# Design review: a nanobody against an Acidobacteriota DUF1871 family protein

The starting design is a 121-residue nanobody that sets all three CDR loops against a loop-rich, acidic face of its target, a DUF1871 family protein from Acidobacteriota.

Starting design: QVQLVESGGGLVQAGGSLRLSCAASGFIVNVNYMAWYRQAPGKEREWVAAINIKRDRTRYADSVKGRFTISRDNAKNTVYLQMNSLKPEDTAVYYCNVREYTGAGGVEQYWGQGTQVTVSA

Target: MMDKGESRQIRVQIRHVLLDVWDPIGVKDVPNAQDEYDSYIGRVYELLMGNSPDRELAEYLFAVVRDDMGLDGAKISDMNATVKALREIQIIPVDSN

Backbone model:
């Protein structure tokens, strides 16, 4: 079972991946826009903790880019680097049982 | 080539209003983020306002919130900044910024030449 401290630690790492690796709007270097992708953290967290397949995570990120951000010409394969980085997040629960 | 042209700047007394326009010309395909920045003499360029076009969501720097309103006209590739209750500290060159998604995690930025806003006490 995941406590709130562990959940927050993971969500902070997700935020960093979304800003540093994904960043389809290009705001990683804009100080006033570091929260630009925060509304997507919750669903990414759910998919990671639910042990969803890589394709499902890629499909979600792709849908956000195409539908929420309106960036036509995005491809699902554009999400692969971000999915890989998200899977590398260290999930070290305080009490995993 | 992509070009951004700002207009609507000028000299105005404190408490007054101005409306800035930024018109985009040329080839811009995947734009979801249009913004205004400003730069006062001797200072770094700072972000002022932005609009997420698809979500119709606006964001403002704290120093302008409640006084400035960003809007857009997608049919004309134009973004506006309505500036009310202007203060001398709003004096700056105002720049339009557009960010275009180019795929594979790449984003290209376009900037206008700027329009001067001067607010006298």
């Amino acid at each position: 079972m995941m406590d709130k401290g562990e959940s927050r630690q993971i969500r902070v790492q997700i935020r960093h991946v979304l800003l540093d690796v994904w960043d389809p709007i290009g705001v990683k270097d804009v100080p006033n826009a570091q929260d630009e992708y925060d509304s997507y953290i919750g669903r990414v967290y759910e998919l990671l903790m639910g042990n969803s397949p890589d394709r499902e995570l890629a499909e979600y990120l792709f849908a956000v880019v195409r539908d929420d951000m309106g960036l036509d010409g995005a491809k699902i394969s554009d999400m692969n680097a971000t999915v890989k980085a998200l899977r590398e997040i260290q999930i070290i629960p305080v009490d995993s049982n | 080539q992509v070009q951004l042209v700002e207009s609507g700047g000028g000299l105005v007394q404190a408490g007054g209003s101005l409306r800035l326009s930024c018109a985009a010309s040329g080839f811009i395909v995947n734009v979801n983020y249009m913004a205004w920045y400003r730069q006062a003499p001797g200072k770094e360029r700072e972000w002022v306002a932005a609009i997420n076009i698809k979500r119709d969501r606006t964001r403002y720097a704290d120093s302008v919130k409640g006084r400035f309103t960003i809007s857009r006209d997608n049919a004309k590739n134009t973004v506006y900044l309505q500036m009310n209750s202007l203060k001398p500290e709003d004096t700056a060159v105002y720049y339009c910024n557009v960010r275009e998604y180019t795929g594979a995690g790449g984003v290209e930025q376009y900037w206008g030449q700027g329009t001067q806003v001067t607010v006298s006490a």

Every structure and binding verdict here is a computed prediction, not a measurement. Numbering is sequential along each chain, and residues are the binder's unless marked as the target's.

In CDR1, Asn30 and Asn32 sit against target Leu71, while Tyr33 covers target Ile25 and Val27. In CDR2, Arg55, Arg57 and Arg59 form salt bridges among target Asp35, Glu36 and Asp68. In CDR3, Arg99 pairs with target Asp29, and Tyr101 rests on target Pro24, Leu71 and Ala74.

## Round 1

Applied to the starting design, Val29 to Ser and Asn52 to Ile are predicted to benefit binding greatly, and the variant becomes the current lead. Position 29 makes no steady contact in either form. Asn52 only grazes target Ile25 and Glu36, whereas isoleucine packs against both. Elsewhere, Arg55 gains a salt bridge to target Glu36, and Tyr101 loses a hydrogen bond to target Asp78. Nonpolar packing at 52 is the likelier cause, though neither substitution is tested alone.

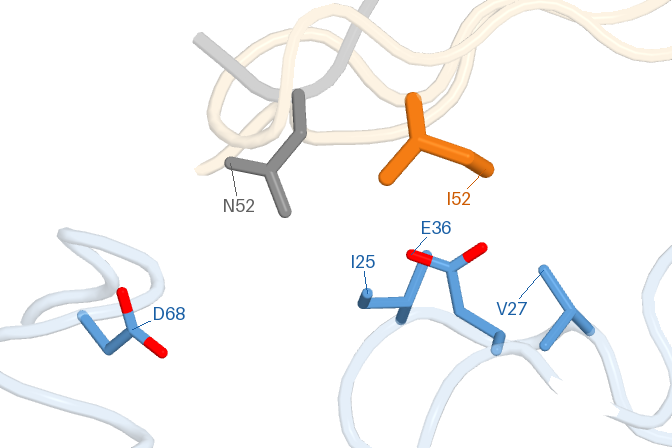
Asn52 to Ile, with the old side chain gray, the new one orange, and target Ile25, Val27, Glu36 and Asp68 blue. Each close-up shows one of several predicted models, with close polar atoms joined by dashes; the text counts only contacts that most of the models share.

## Round 2

For Tyr33 to Ile with Val107 to Leu, the computed verdict is destabilized binding, so the lead stands. Ile33 keeps target Ile25 and Val27 but misses target Val30, and Leu107 shifts from target Pro24 and Gly26 to Ile25. Asn30, Lys54 and Arg55 also lose some packing, so the cost may be spread across the interface.

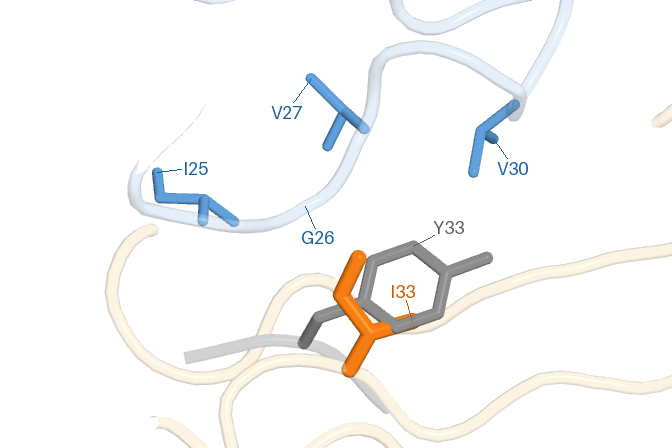
Tyr33 to Ile beside target Ile25, Val27 and Val30.

## Round 3

Once Tyr101 to Met and Gly103 to Asn are made, the modelled interaction is undermined, and both are dropped. Methionine retains the ring's contacts with target Pro24, Val65 and Leu71 but loses target Ala74. Position 103 only skims the surface either way. A flexible chain may fill this nonpolar patch less well than a broad ring, although Asn103 could share the cost.

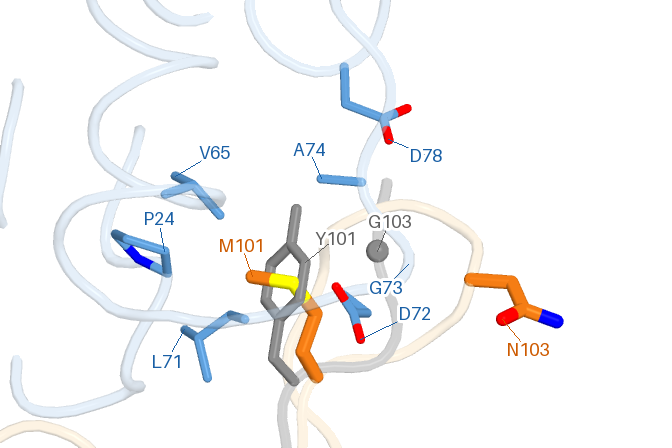
Tyr101 to Met and Gly103 to Asn near target Pro24, Leu71, Ala74 and Asp78.

## Round 4

Applied to the current lead, Asn32 to Val and Val107 to Phe are predicted to be detrimental, and neither is kept. Val32 turns a light touch on target Ile25 into packing, and Phe107 trades target Pro24 for Lys28. Tyr33 meanwhile comes off target Ile25 and Val27, suggesting that the new side chains gain contacts at its expense.

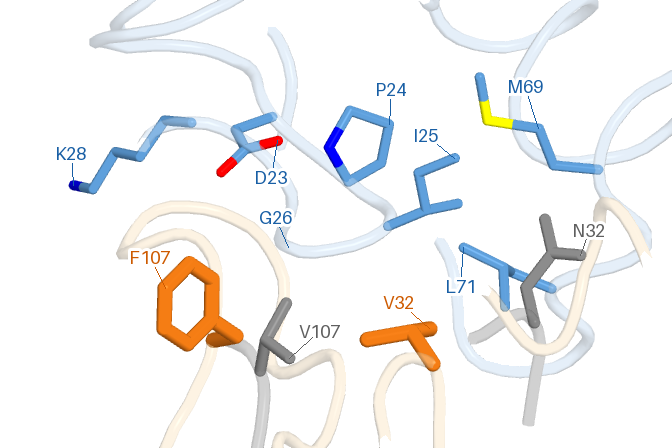
Asn32 to Val and Val107 to Phe near target Pro24, Ile25, Gly26 and Lys28.

## Round 5

The change is Arg99 to Tyr with Gly103 to Asn, and the predicted verdict is strongly destabilizing; the lead is unchanged. Arg99 lies against target Gly26 and hydrogen-bonds to its backbone, while Gly103 just brushes target Asp78. The variant has no reliable pose, so its contacts cannot explain the result.

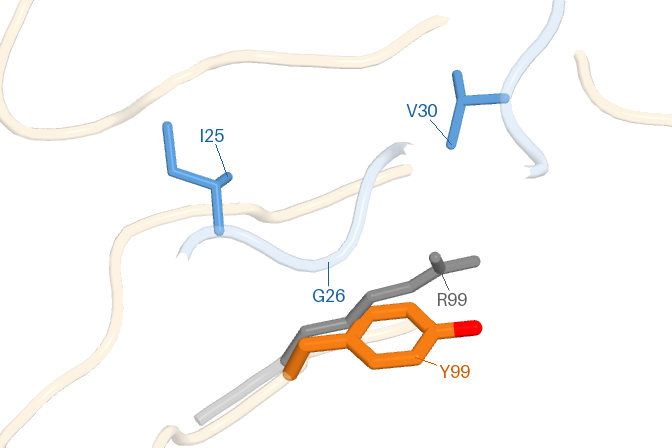
Arg99 to Tyr, laid onto the earlier design's pose, with target Ile25, Gly26 and Val30.

## Round 6

Once Tyr33 to Thr is made, predicted binding weakens, and tyrosine stays. The ring's packing across target Ile25, Val27 and Val30 gives way to a hydrogen bond with the backbone of target Ile25. A small polar side chain probably covers this hydrophobic stretch too poorly for that bond to compensate.

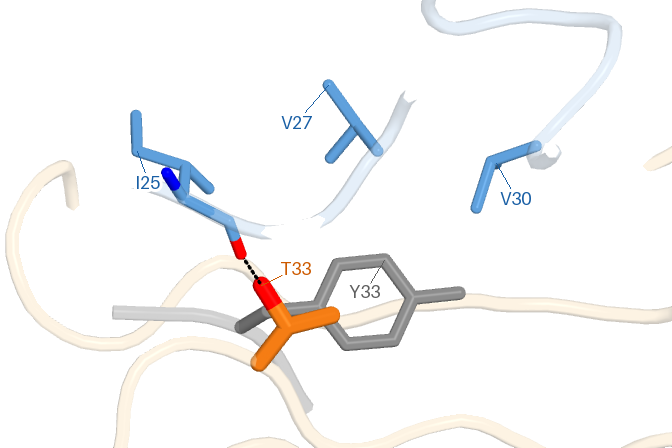
Tyr33 to Thr beside target Ile25, Val27 and Val30.

## Round 7

Applied alone, Asn32 to Ala is predicted to benefit binding, and it joins the current lead. Asparagine sits only loosely against target Ile25, Met69 and Leu71, whereas alanine settles onto target Ile25 and Leu71. A methyl group plausibly fits between these nonpolar side chains without the cost of stripping water from an amide.

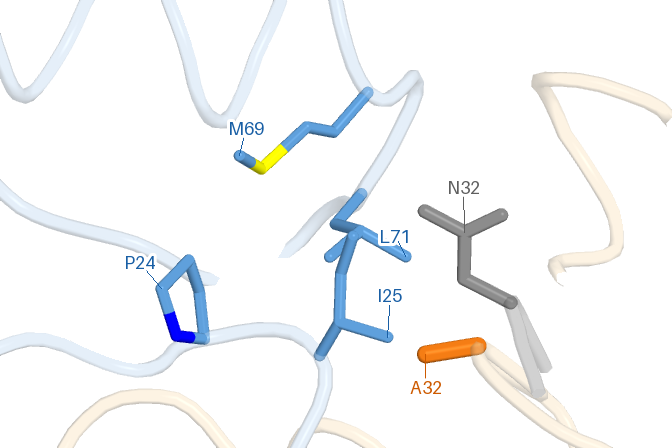
Asn32 to Ala among target Pro24, Ile25, Met69 and Leu71.

## Round 8

For Asn30 to Tyr with Tyr33 to Thr, the computed verdict is a large loss of binding, and neither is retained. Tyr30 still lies on target Leu71 and Asp72, but its hydrogen bond moves from the backbone of target Asp72 to that of Gly73. Thr33 again swaps packing for a hydrogen bond, and Ala32 loses target Leu71. Threonine is already unfavorable alone, and the bulk of Tyr30 may add to the penalty.

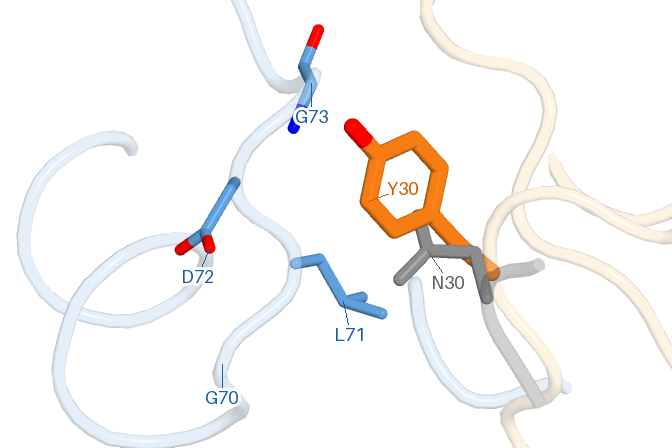
Asn30 to Tyr beside target Leu71, Asp72 and Gly73.

## Round 9

Once Arg99 to Tyr and Gln109 to Arg are made, the modelled interaction is severely undermined, and the lead holds. Tyr99 meets target Ile25 and Gly26 and bonds to the backbone of target Asp23, but the salt bridge to target Asp29 and the hydrogen bond to target Gly26 disappear. Arg109 hardly reaches the target, so a positive charge there seems to be no substitute.

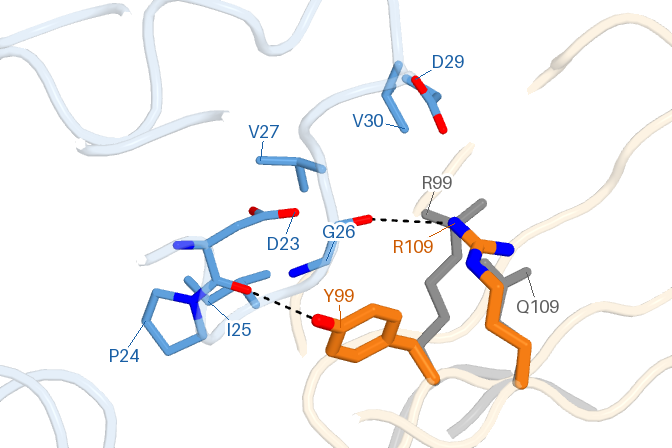
Arg99 to Tyr and Gln109 to Arg near target Asp23, Ile25, Gly26 and Asp29.

## Round 10

Applied together, Asn30 to Thr and Val107 to Ser are predicted to harm binding and are set aside. Thr30 loses asparagine's hydrogen bond to the backbone of target Asp72 and its close fit against target Leu71. Ser107 gives up valine's packing on target Pro24 and Gly26. Both sites loosen, and either could account for the decline.

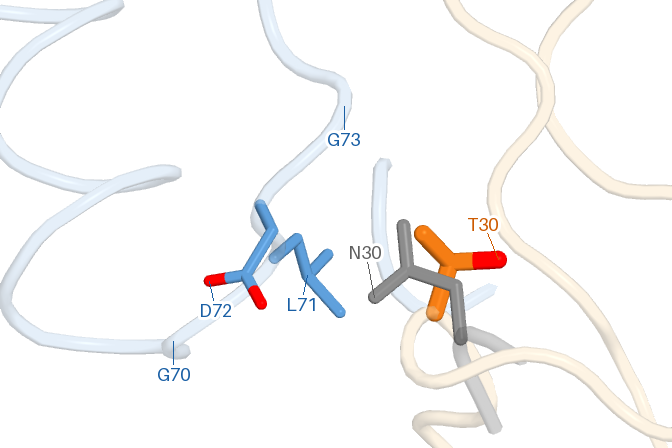
Asn30 to Thr beside target Leu71, Asp72 and Gly73.

## Round 11

The change is Arg99 to Tyr alone, and the predicted verdict is strongly destabilizing, so arginine stays. Tyrosine still touches target Gly26 but neither bonds to its backbone nor pairs with target Asp29. This isolates position 99 and suggests that its value lies in charge and hydrogen bonding, which a neutral ring does not reproduce here.

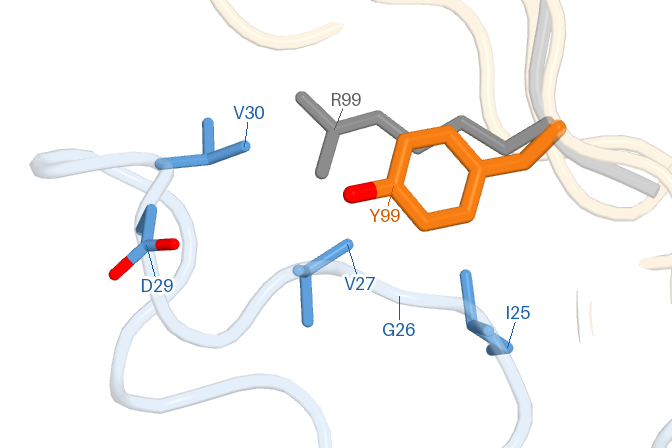
Arg99 to Tyr beside target Gly26, Val27 and Asp29.

## Round 12

Once Tyr33 to Ser is made, predicted binding falls sharply, and the substitution is dropped. Like threonine, serine bonds to the backbone of target Ile25 while surrendering the packing on target Val27 and Val30. No other contacts change, which points to lost nonpolar coverage as the likely cause.

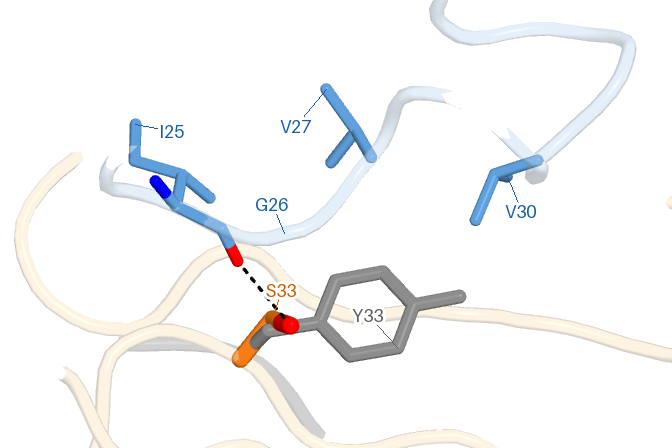
Tyr33 to Ser beside target Ile25, Val27 and Val30.

## Round 13

Applied to the current lead, Arg55 to Glu and Tyr101 to Leu are predicted to be highly detrimental and go no further. Arg55 pairs with target Glu36 and hydrogen-bonds to target Tyr40, while Tyr101 covers the patch around target Leu71. The variant cannot be placed with confidence. Repulsion between glutamate and this acidic surface is plausible, but cannot be separated from loss of the ring.

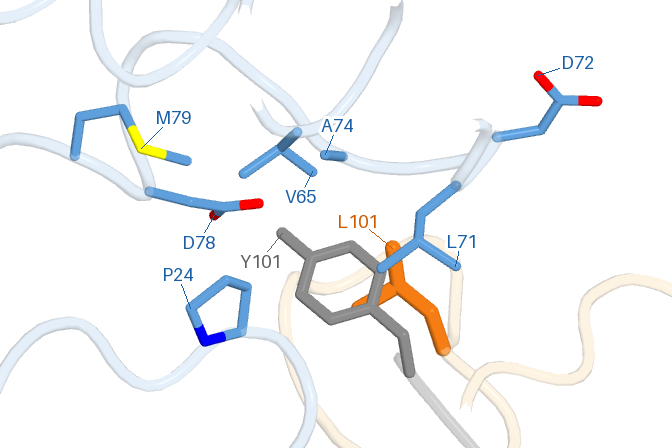
Tyr101 to Leu near target Pro24, Val65, Leu71 and Ala74.

## Round 14

For Ala32 to Tyr with Arg99 to Val, the computed verdict is much weaker binding, leaving the lead in place. No dependable pose emerges, so any explanation is tentative. Tyrosine may crowd the space alanine occupies by target Ile25 and Leu71, and valine cannot replace arginine's salt bridge to target Asp29.

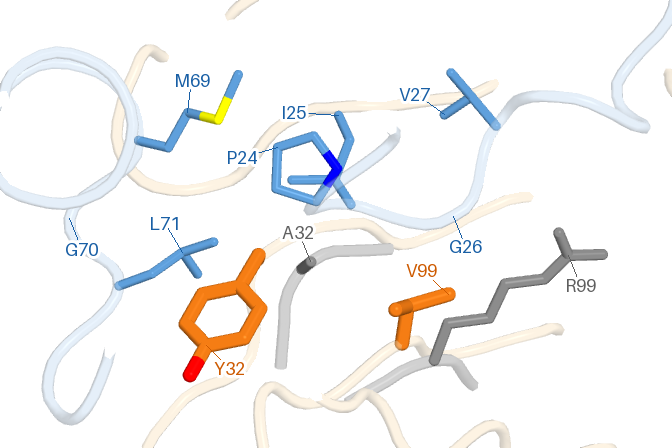
Ala32 to Tyr and Arg99 to Val near target Ile25, Gly26, Met69 and Leu71.

## Round 15

Once Tyr33 to Leu and Glu108 to Ala are made, the modelled interaction is strengthened, and both enter the current lead. Leu33 packs against target Ile25 instead of target Val27 and Val30, and Arg55 regains a salt bridge to target Asp68. Position 33 therefore need not be aromatic. Position 108 has no steady contact before or after, though removing a negative charge may help against an acidic target. Neither substitution can be credited alone.

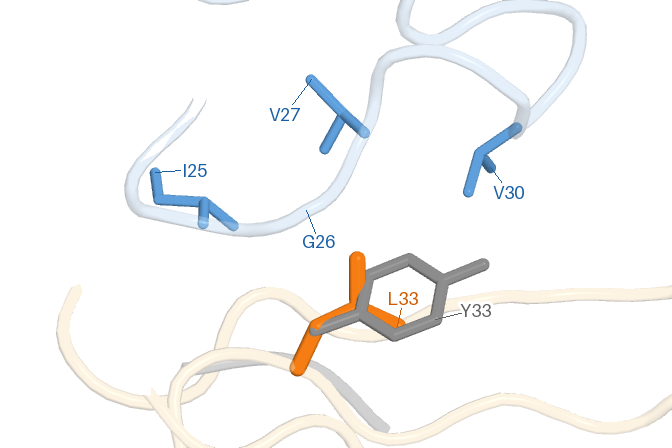
Tyr33 to Leu beside target Ile25, Val27 and Val30.

## Round 16

Applied as a pair, Leu33 to Asp and Arg99 to Met are predicted to damage binding badly, and neither is kept. The variant's pose is too uncertain to read. Aspartate would put a charge where leucine meets target Ile25, and methionine would remove the charge facing target Asp29, so both are plausible liabilities.

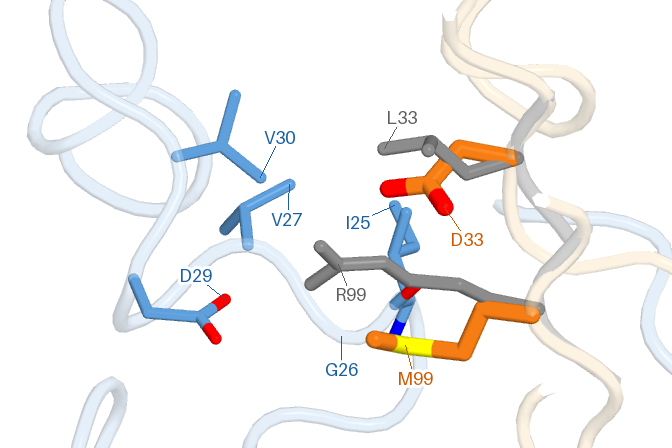
Leu33 to Asp and Arg99 to Met, laid onto the earlier design's pose, with target Ile25, Gly26 and Asp29.

## Round 17

The change is Tyr101 to Pro with Ala104 to Val, and the predicted verdict is destabilizing; the lead stands. Proline keeps target Leu71 but loses target Pro24, Val65 and Ala74, while position 104 still only grazes target Asp78. Reduced coverage of the patch is the likelier cause, and proline may also constrain CDR3.

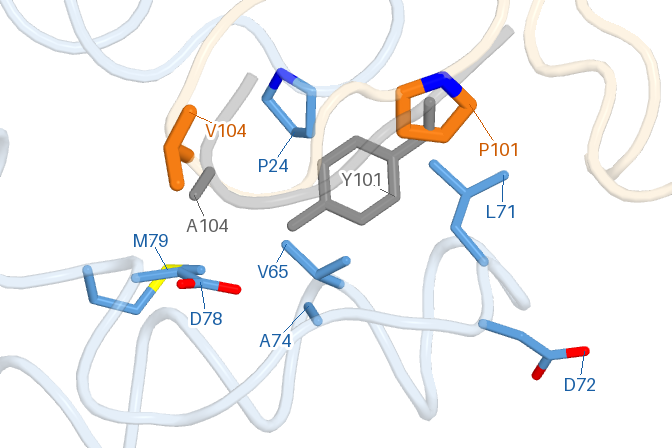
Tyr101 to Pro and Ala104 to Val near target Pro24, Val65, Leu71 and Asp78.

## Round 18

Once Val107 to Ile is made, predicted binding is roughly preserved, and the current lead keeps valine. Isoleucine stays on target Gly26 and exchanges target Pro24 for Ile25, apparently an even trade between nonpolar contacts.

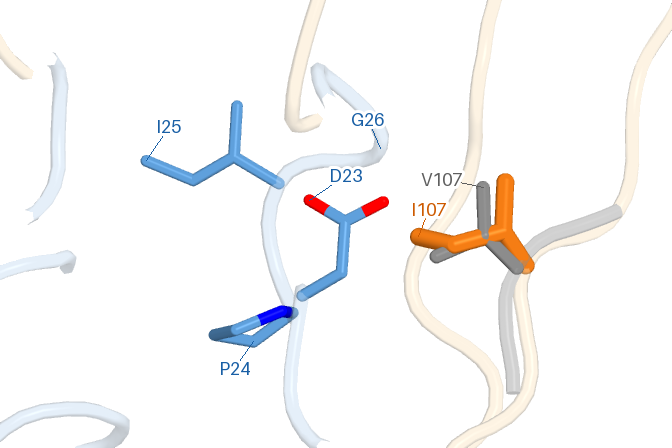
Val107 to Ile beside target Pro24, Ile25 and Gly26.

## The resulting design and what the target wants

The best design comes from round 15 and is predicted to bind far better than the start, with a confidently modelled interface. It carries Val29 to Ser, Asn32 to Ala, Tyr33 to Leu, Asn52 to Ile and Glu108 to Ala.

Final design: QVQLVESGGGLVQAGGSLRLSCAASGFISNVALMAWYRQAPGKEREWVAAIIIKRDRTRYADSVKGRFTISRDNAKNTVYLQMNSLKPEDTAVYYCNVREYTGAGGVAQYWGQGTQVTVSA

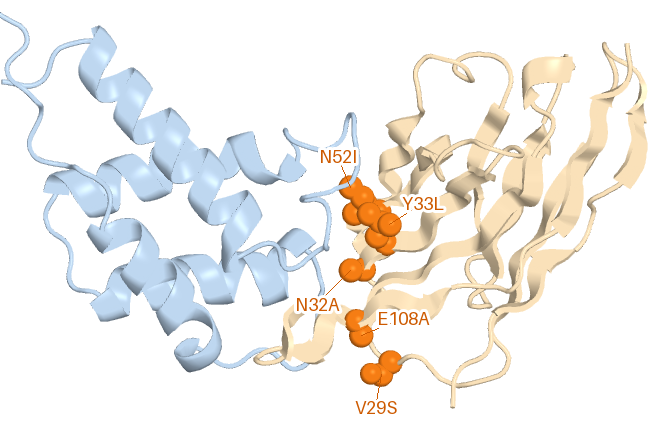
The final complex, with the target pale blue, the binder pale orange and side chains that differ from the start as orange spheres.

The predictions favor nonpolar side chains around target Ile25: a small alanine at 32, with leucine at 33 and isoleucine at 52, though the latter two each arrive with a second substitution. Valine or isoleucine suits 107. Paired substitutions also support keeping Tyr101 across target Pro24, Val65, Leu71 and Ala74, and Asn30 at the backbone of target Asp72.

Around that core, the predictions favor positive charge, most clearly Arg99 against target Gly26 and Asp29. Arg55, Arg57 and Arg59 engage target Asp35, Glu36 and Asp68, although their individual contributions are untested. The models argue against small polar residues at 33 and against replacing Arg99, and, less certainly, against bulk at 32, an acid at 33 or 55, or a smaller side chain at 101.